Side-chain substitutions in a minibinder against a chalcid wasp RGS domain-containing protein

The starting design was a minibinder of 79 residues, modelled with its second and third helices lying against an RGS domain-containing protein from Chalcidoidea. Every structure and outcome described here came from computational prediction, and none from experiment.

The target sequence, which may be a single domain of the protein: MAGSSKTIGCIGKCTSGLSLEELDRLTDDIQRTLAHAQGRKIFRKYLSHGRRKTDLACLDLYEQVAEYIDNERSYRLNTKSPSVEPLLADFNLALSAAEDLDDVSEIDLALLERYTQAADSRSRESMLDVLEETRSRMTNHLRQAHKGFRAYAKQPCPRS

The starting binder: SIDGEDFTPAQKVATRAALAELLAAEDYHDNNIIDTPEEIQEFNRRLKRIFKKIRIAAGPSPAGLEMQRRAMALFDAVN

Modelled complex:
């Protein structure tokens, strides 16, 4: 893989506002990169510059599913008798987005069947389990691109 | 085949068309060797598109969800 950043310069690396130690920690582990907004922001810039459309779509689904998990957990904490309907609506949007990832082998028919079964059951636990699995599979898909990102992050920025 | 009293004529037509695509994919699977990673990936892509069509055609109602489940179970029984 030639040209891993030859022409992209410092894609927010030097201008992130992060210390070298913080940047190293955020880029060393994919879980840390994906768990933090700044990590995702820098990683997205890397993917965009490399024109990695499928990887960008997987990052989008990761963020969408993570948001839905957070929304449901916040809703349950803040609502006296929480309806399942908000989670179900988000869940069906996640299913639609997952189905659109034709070229992503981690989104297989077995997972899509789990979406259908969980939605039909109207079980919060089942729907959250499927969302968490989707998030995990998107992390696994992004692991190869993240290796390139880590190599880029270890390179010093060009001096002026 | 999955038909229901709870479906509009348009839903029935679209669902039957998508189910016909599923049966054609099953026939292809039965009559062809699909064994390279590229062939497996392409066939799985074809199936995902077919099941998406079934989902959209049958709709999100309980009857539509049951039709989707029946279509998946039918395919699993062939495999």
């Amino acid at each position: 893989m030639a040209g891993s950043s030859k022409t992209i310069g410092c894609i927010g690396k030097c201008t992130s506002g992060l210390s070298l130690e913080e940047l190293d920690r955020l880029t060393d582990d994919i879980q840390r990169t994906l768990a933090h907004a700044q990590g995702r922001k820098i990683f997205r810039k890397y993917l965009s510059h490399g024109r990695r459309k499928t990887d960008l779509a997987c990052l989008d689904l990761y963020e969408q599913v993570a948001e839905y998990i957070d929304n449901e957990r916040s809703y349950r904490l803040n609502t006296k008798s929480p309806s399942v309907e908000p989670l179900l609506a988000d869940f069906n949007l996640a299913l639609s987005a997952a189905e659109d990832l034709d070229d992503v082998s981690e989104i297989d028919l077995a997972l899509l069947e789990r979406y259908t079964q969980a939605a039909d059951s109207r079980s919060r636990e089942s729907m959250l389990d499927v969302l968490e699995e989707t998030r995990s599979r998107m992390t696994n898909h992004l692991r190869q691109a993240h290796k390139g990102f880590r190599a880029y992050a270890k390179q010093p920025c060009p001096r002026s | 085949s999955i038909d229901g009293e709870d479906f509009t004529p348009a839903q029935k037509v679209a669902t039957r068309a998508a189910l016909a695509e599923l049966l054609a994919a099953e026939d292809y699977h039965d009559n062809n060797i699909i064994d390279t990673p590229e062939e497996i990936q392409e066939f799985n892509r074809r199936l995902k598109r077919i099941f998406k069509k079934i989902r959209i055609a049958a709709g999100p109602s309980p009857a539509g969800l049951e039709m989707q489940r029946r279509a998946m179970a039918l395919f699993d029984a062939v495999n």

The site was a largely acidic stretch of helix and loop, running from Leu95 to Asp120 of the target. From the binder's helix 2, Arg45, Arg49, Lys52 and Arg55 formed salt bridges with the target's Asp103, Asp102, Asp100 and Glu99, respectively. Among them, Lys48 hydrogen-bonded to the backbone of the target loop, while its neighbours Leu47 and Phe51 rested against target Leu109. Helix 3 of the binder ran past the target's Glu113 and Asp120.

Each variant carried one substitution and was compared with the best design up to that point, called the reference. Initially, that was the starting design.

1. With alanine in place of Asp76, the modelled interface was essentially unchanged. The aspartate, on binder helix 3, had sat near the negative charge of target Glu113, and the alanine made no consistent contact. Removing a like charge can relieve repulsion, but this pair apparently cost little, and the reference kept Asp76.

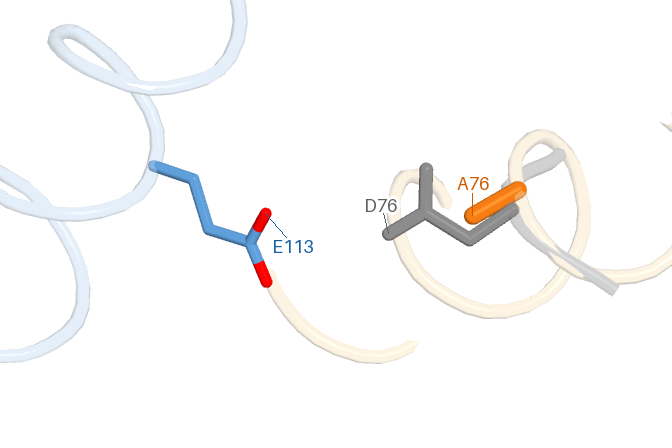
Alanine in place of binder Asp76 near target Glu113, with the old side chain in gray, the new one in orange and the target residue in blue. Each close-up shows one of several predicted models, with close polar atoms joined by dashes; the text goes by what most predictions agree on, which may be fewer bonds.

2. Asparagine in place of Lys52 made the modelled interface deteriorate. From helix 2, the lysine had lain against target Glu99 and formed a salt bridge with Asp100. The variant could not be placed reliably on the target, so its contacts were unknown. Asparagine is shorter and neutral, which made loss of the charge pair a likely explanation. Lys52 stayed.

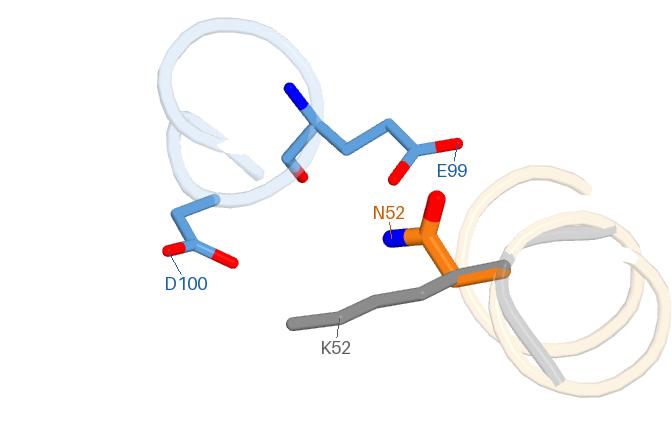
Asparagine in place of binder Lys52, laid onto the reference pose, with target Glu99 and Asp100.

3. Lysine in place of Leu65 left the modelled interface about where it had been. The leucine on helix 3 had touched target Asp120, and the lysine preserved that contact while adding a salt bridge. Elsewhere, binder Arg55 stopped resting against target Glu99. The changes may have cancelled, or the new bridge may have barely repaid the cost of shedding water. The substitution was not carried forward.

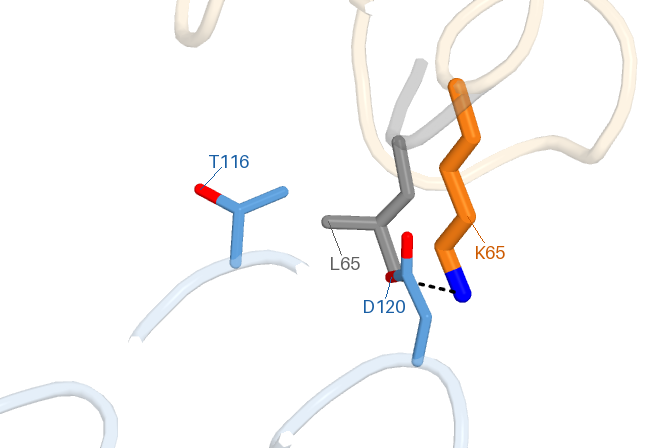
Lysine in place of binder Leu65, with target Thr116 and Asp120.

4. With histidine in place of Lys52, the modelled interface deteriorated. No dependable pose emerged to show what became of the contacts with target Glu99 and Asp100. Histidine is mostly uncharged at neutral pH and lacks lysine's reach. Together with the asparagine variant, this suggested that the position needed a long, positive side chain, and the lysine was retained.

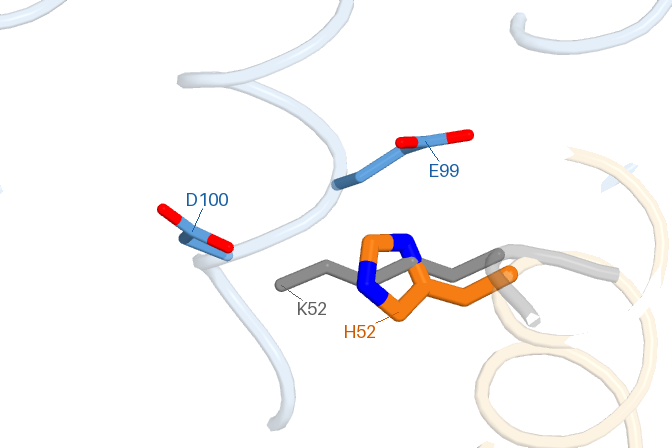
Histidine in place of binder Lys52, with target Glu99 and Asp100.

5. Serine in place of Arg55 led to a deterioration of the modelled interface. This helix 2 arginine had done two jobs, lying against target Leu95 and Glu99 and pairing with the charge of that glutamate. A small, neutral serine could probably do neither, although the variant's placement was too uncertain to inspect. The reference stood.

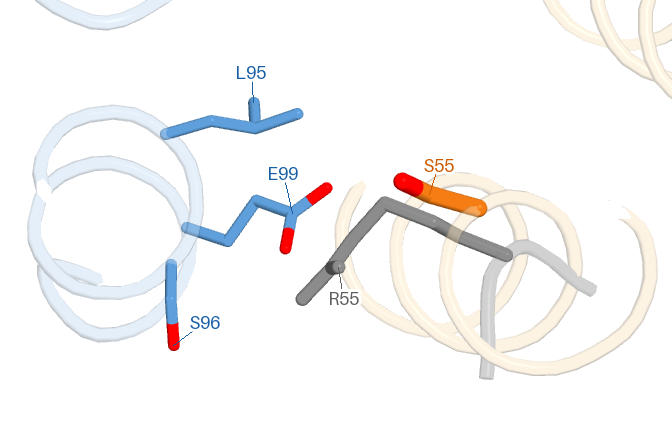
Serine in place of binder Arg55, with target Leu95, Ser96 and Glu99.

6. When histidine stood in place of Arg45, the modelled interface deteriorated. The arginine had reached from helix 2 to the target's acidic loop, leaning on Asp102 and forming a salt bridge with Asp103. The histidine variant had no well-defined position on the target. As at binder positions 52 and 55, giving up length and positive charge seemed costly, and Arg45 remained.

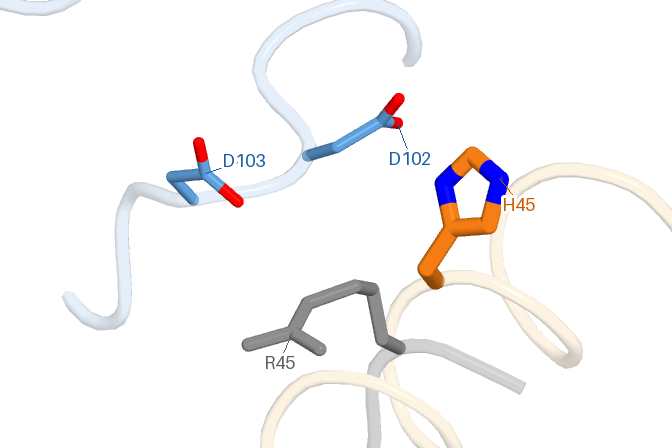
Histidine in place of binder Arg45, with target Asp102 and Asp103.

7. With histidine in place of Phe51, the modelled interface improved greatly. The phenylalanine on helix 2 had contacted only target Leu109, whereas the histidine sat against both Leu109 and Leu112 and hydrogen-bonded to Glu113. Its ring offers a flat face for packing and nitrogens for hydrogen bonding, which plausibly suited a spot where leucines bordered an acid. Other contacts rearranged too. Binder Phe75 settled onto target Asp108 and Leu109, and binder Lys48 moved its packing from Leu109 to Asp108, while the binder's Leu47 and Arg55 lost their packing against Leu109 and Glu99, respectively. This variant became the reference.

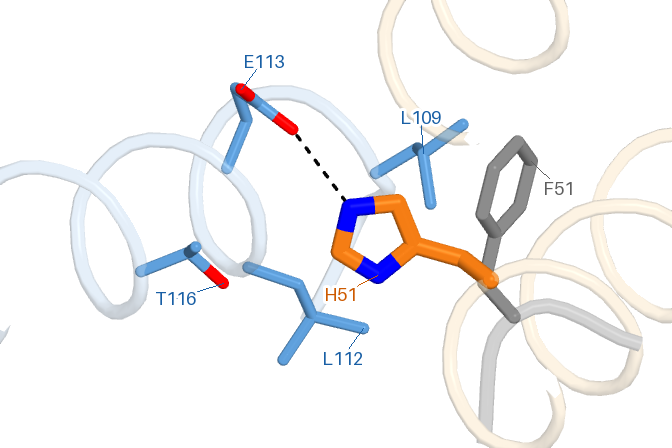
Histidine in place of binder Phe51, with target Leu109, Leu112, Glu113 and Thr116.

8. Tyrosine in place of Ala71 made the modelled interface deteriorate sharply. The alanine on helix 3 had only grazed target Leu109, and the much larger tyrosine found no lasting partner. The binder's Leu47, Leu65 and Gln68 picked up contacts, but His51 lost its hydrogen bond to target Glu113, and binder Lys48 and Met72 came away from Asp108 and Leu109, respectively. The added bulk may have disturbed how the helices sat on the site. Ala71 was kept.

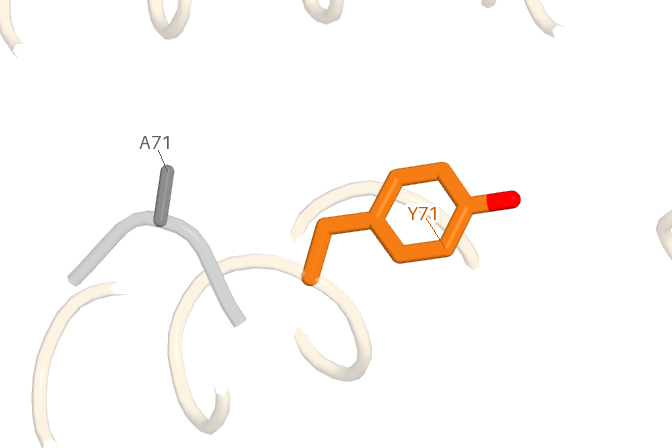
Tyrosine in place of binder Ala71, with the old binder laid onto the new pose and no target residue close enough to be drawn.

9. With arginine in place of Ala71, the modelled interface deteriorated severely. Where the alanine had made a glancing contact with target Leu109, the arginine variant gave no trustworthy arrangement to examine. Positive charge evidently did not help everywhere on this acidic surface. Since two chemically different large residues had both fared badly, limited room was a reasonable inference, and the alanine stayed.

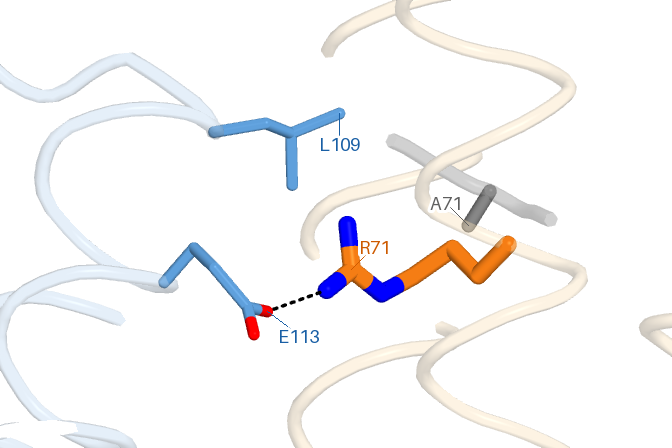
Arginine in place of binder Ala71, with target Leu109 and Glu113.

10. Leucine in place of Phe75 brought a large deterioration in the modelled interface. In the reference, this helix 3 ring lay across target Asp108 and Leu109. With leucine, the binder's placement became uncertain. Both side chains are hydrophobic, so the size or flat shape of the ring probably mattered beyond its nonpolar character. The reference kept Phe75.

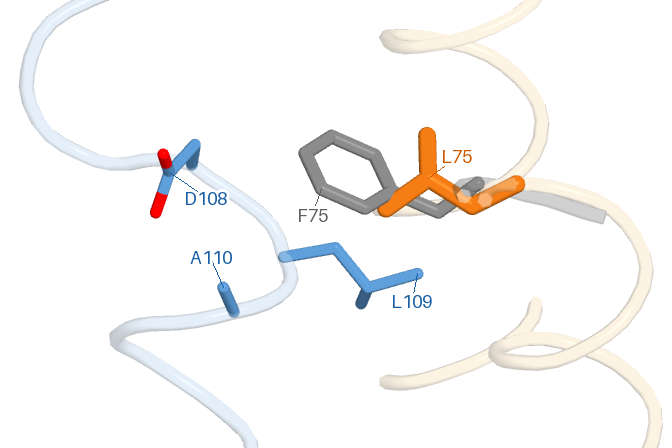
Leucine in place of binder Phe75, with target Asp108, Leu109 and Ala110.

11. When glycine stood in place of Met72, the modelled interface deteriorated greatly. The methionine on helix 3 had spanned target Leu109, Ala110 and Glu113, while glycine scarcely reached Leu109. Binder Lys48 also lost its packing against target Asp108 and Leu112, and the hydrogen bond from binder His51 to Glu113 disappeared. Removing the side chain likely left a gap, and glycine may have loosened the helix as well. The substitution was dropped.

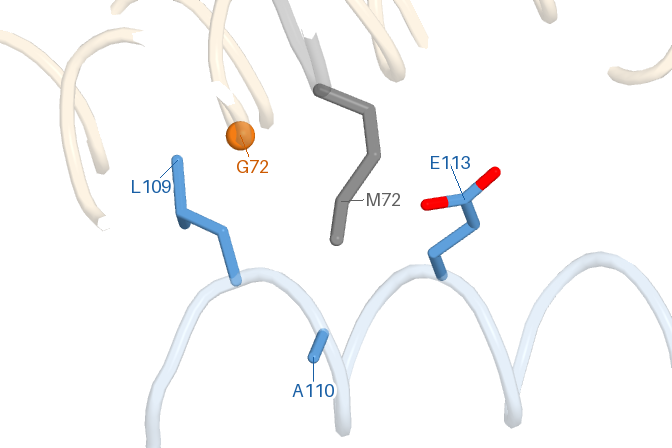
Glycine in place of binder Met72, with target Leu109, Ala110 and Glu113.

12. Arginine in place of Gln68 improved the modelled interface by a wide margin. The glutamine on helix 3 had merely brushed target Glu113 and Thr116. Arginine formed a salt bridge with the first and lay against the second, presumably because it brought both extra reach and a complementary charge. Binder Arg55 also gained contact with Thr116, while binder Lys48 gave up its hydrogen bond to the backbone of target Leu101. This variant, carrying both His51 and Arg68, became the reference.

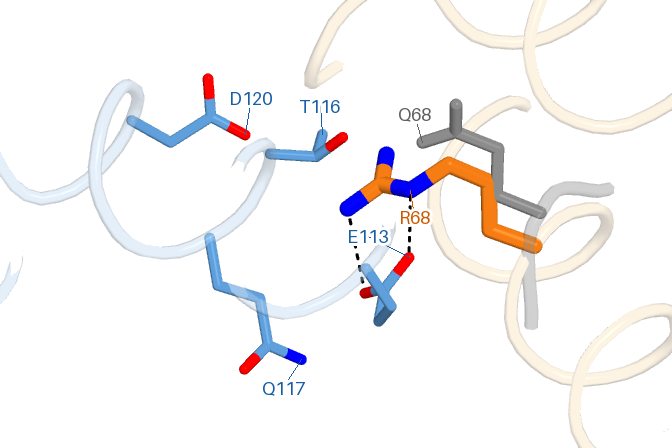
Arginine in place of binder Gln68, with target Glu113, Thr116, Gln117 and Asp120.

13. With methionine in place of Leu47, the modelled interface held roughly steady. Either side chain on helix 2 only skimmed target Leu109. Elsewhere, binder Arg68 gained a salt bridge to target Asp120, and binder Arg49 lost its bridge to Asp102. Position 47 appeared peripheral enough to accept a similar hydrophobic residue, and the reference was left as it was.

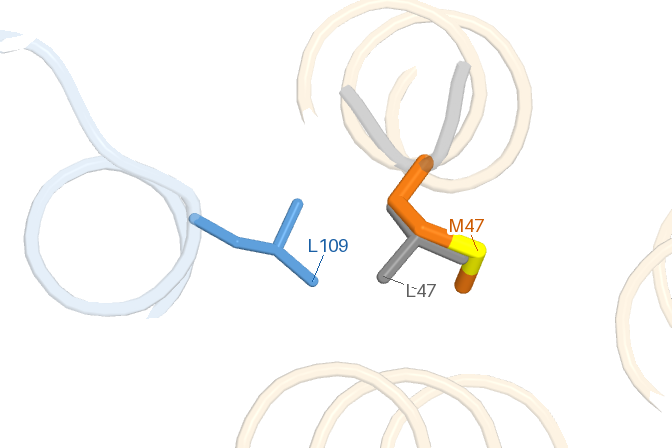
Methionine in place of binder Leu47, with target Leu109.

14. Phenylalanine in place of His51 made the modelled interface deteriorate steeply. Restoring the starting residue removed the hydrogen bond to target Glu113 and the packing against Leu112, leaving only a faint touch on Leu109. The binder shifted, and its Arg55, Met72 and Phe75 lost contact with target Thr116, Ala110 and Asp108, respectively. Even with Arg68 present, the smaller, polar ring seemed important for seating both helices. His51 was retained.

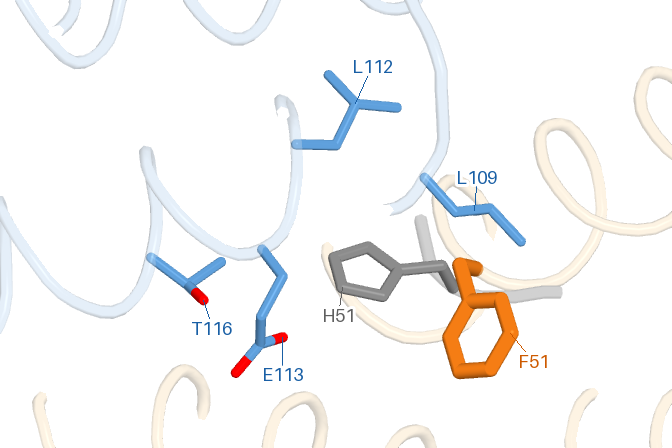
Phenylalanine in place of binder His51, with target Leu109, Leu112, Glu113 and Thr116.

15. Isoleucine in place of Met72 made little difference to the modelled interface. It maintained the methionine's contacts with target Leu109 and Glu113, though not the one with Ala110. Set beside the glycine variant, this suggested that the position needed hydrophobic bulk but allowed some freedom of shape. The reference kept its methionine.

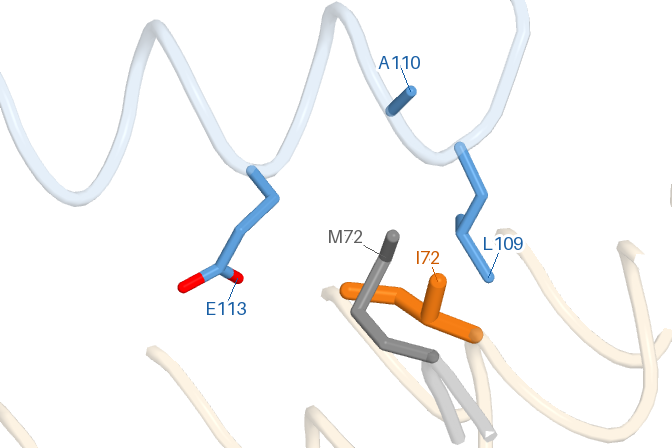
Isoleucine in place of binder Met72, with target Leu109, Ala110 and Glu113.

16. With isoleucine in place of Arg68, the modelled interface deteriorated greatly. The salt bridge to target Glu113 and the contact with Thr116 were gone, and the isoleucine hardly reached the glutamate. Binder Lys48 regained its hydrogen bond to the backbone of target Leu101, and target Ala110 met binder Phe75 instead of Met72, but these changes did not compensate. Glutamine and isoleucine had both fallen far short of arginine, which pointed to a need for length and positive charge. Arg68 stayed.

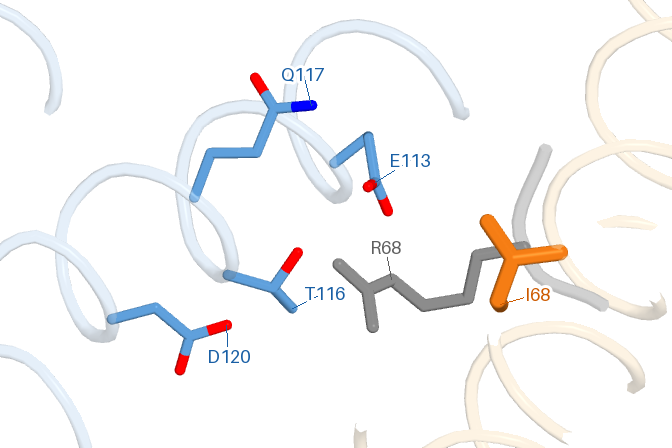
Isoleucine in place of binder Arg68, with target Glu113, Thr116, Gln117 and Asp120.

The best design overall was variant 12, with histidine in place of Phe51 and arginine in place of Gln68. Its modelled interface was greatly improved over the start and was predicted with confidence.

Its sequence: SIDGEDFTPAQKVATRAALAELLAAEDYHDNNIIDTPEEIQEFNRRLKRIHKKIRIAAGPSPAGLEMRRRAMALFDAVN

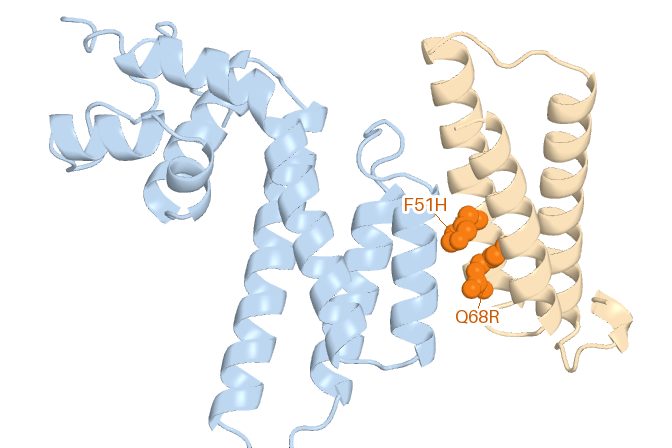
The whole final complex, with the target in pale blue, the binder in pale orange, and the binder's substituted His51 and Arg68 side chains as orange spheres.

So what did this target want from a binder? The predictions favored long, positive side chains along helix 2, with Arg45, Lys52 and Arg55 paired with the target's Asp103, Asp100 and Glu99. Binder Arg49 bridged to target Asp102, and binder Lys48 hydrogen-bonded to the backbone of Asp102, Val104 and Ile107, although neither position was varied. Around target Leu109 and Glu113, they favored packing combined with polar contacts: a hydrogen-bonding histidine at binder position 51, arginine at 68, a substantial hydrophobic residue such as methionine or isoleucine at 72, and the phenylalanine ring at 75.

The predictions argued against shorter, neutral residues at binder positions 45, 52, 55 and 68, and against phenylalanine at 51, bulk at 71, glycine at 72 and leucine at 75. They were largely indifferent to the substitutions tried at 47, 65 and 76. Making the binder more positive was therefore not enough in itself, and the substitutions they favored most both lay against the target's helix and gave its Glu113 a polar partner.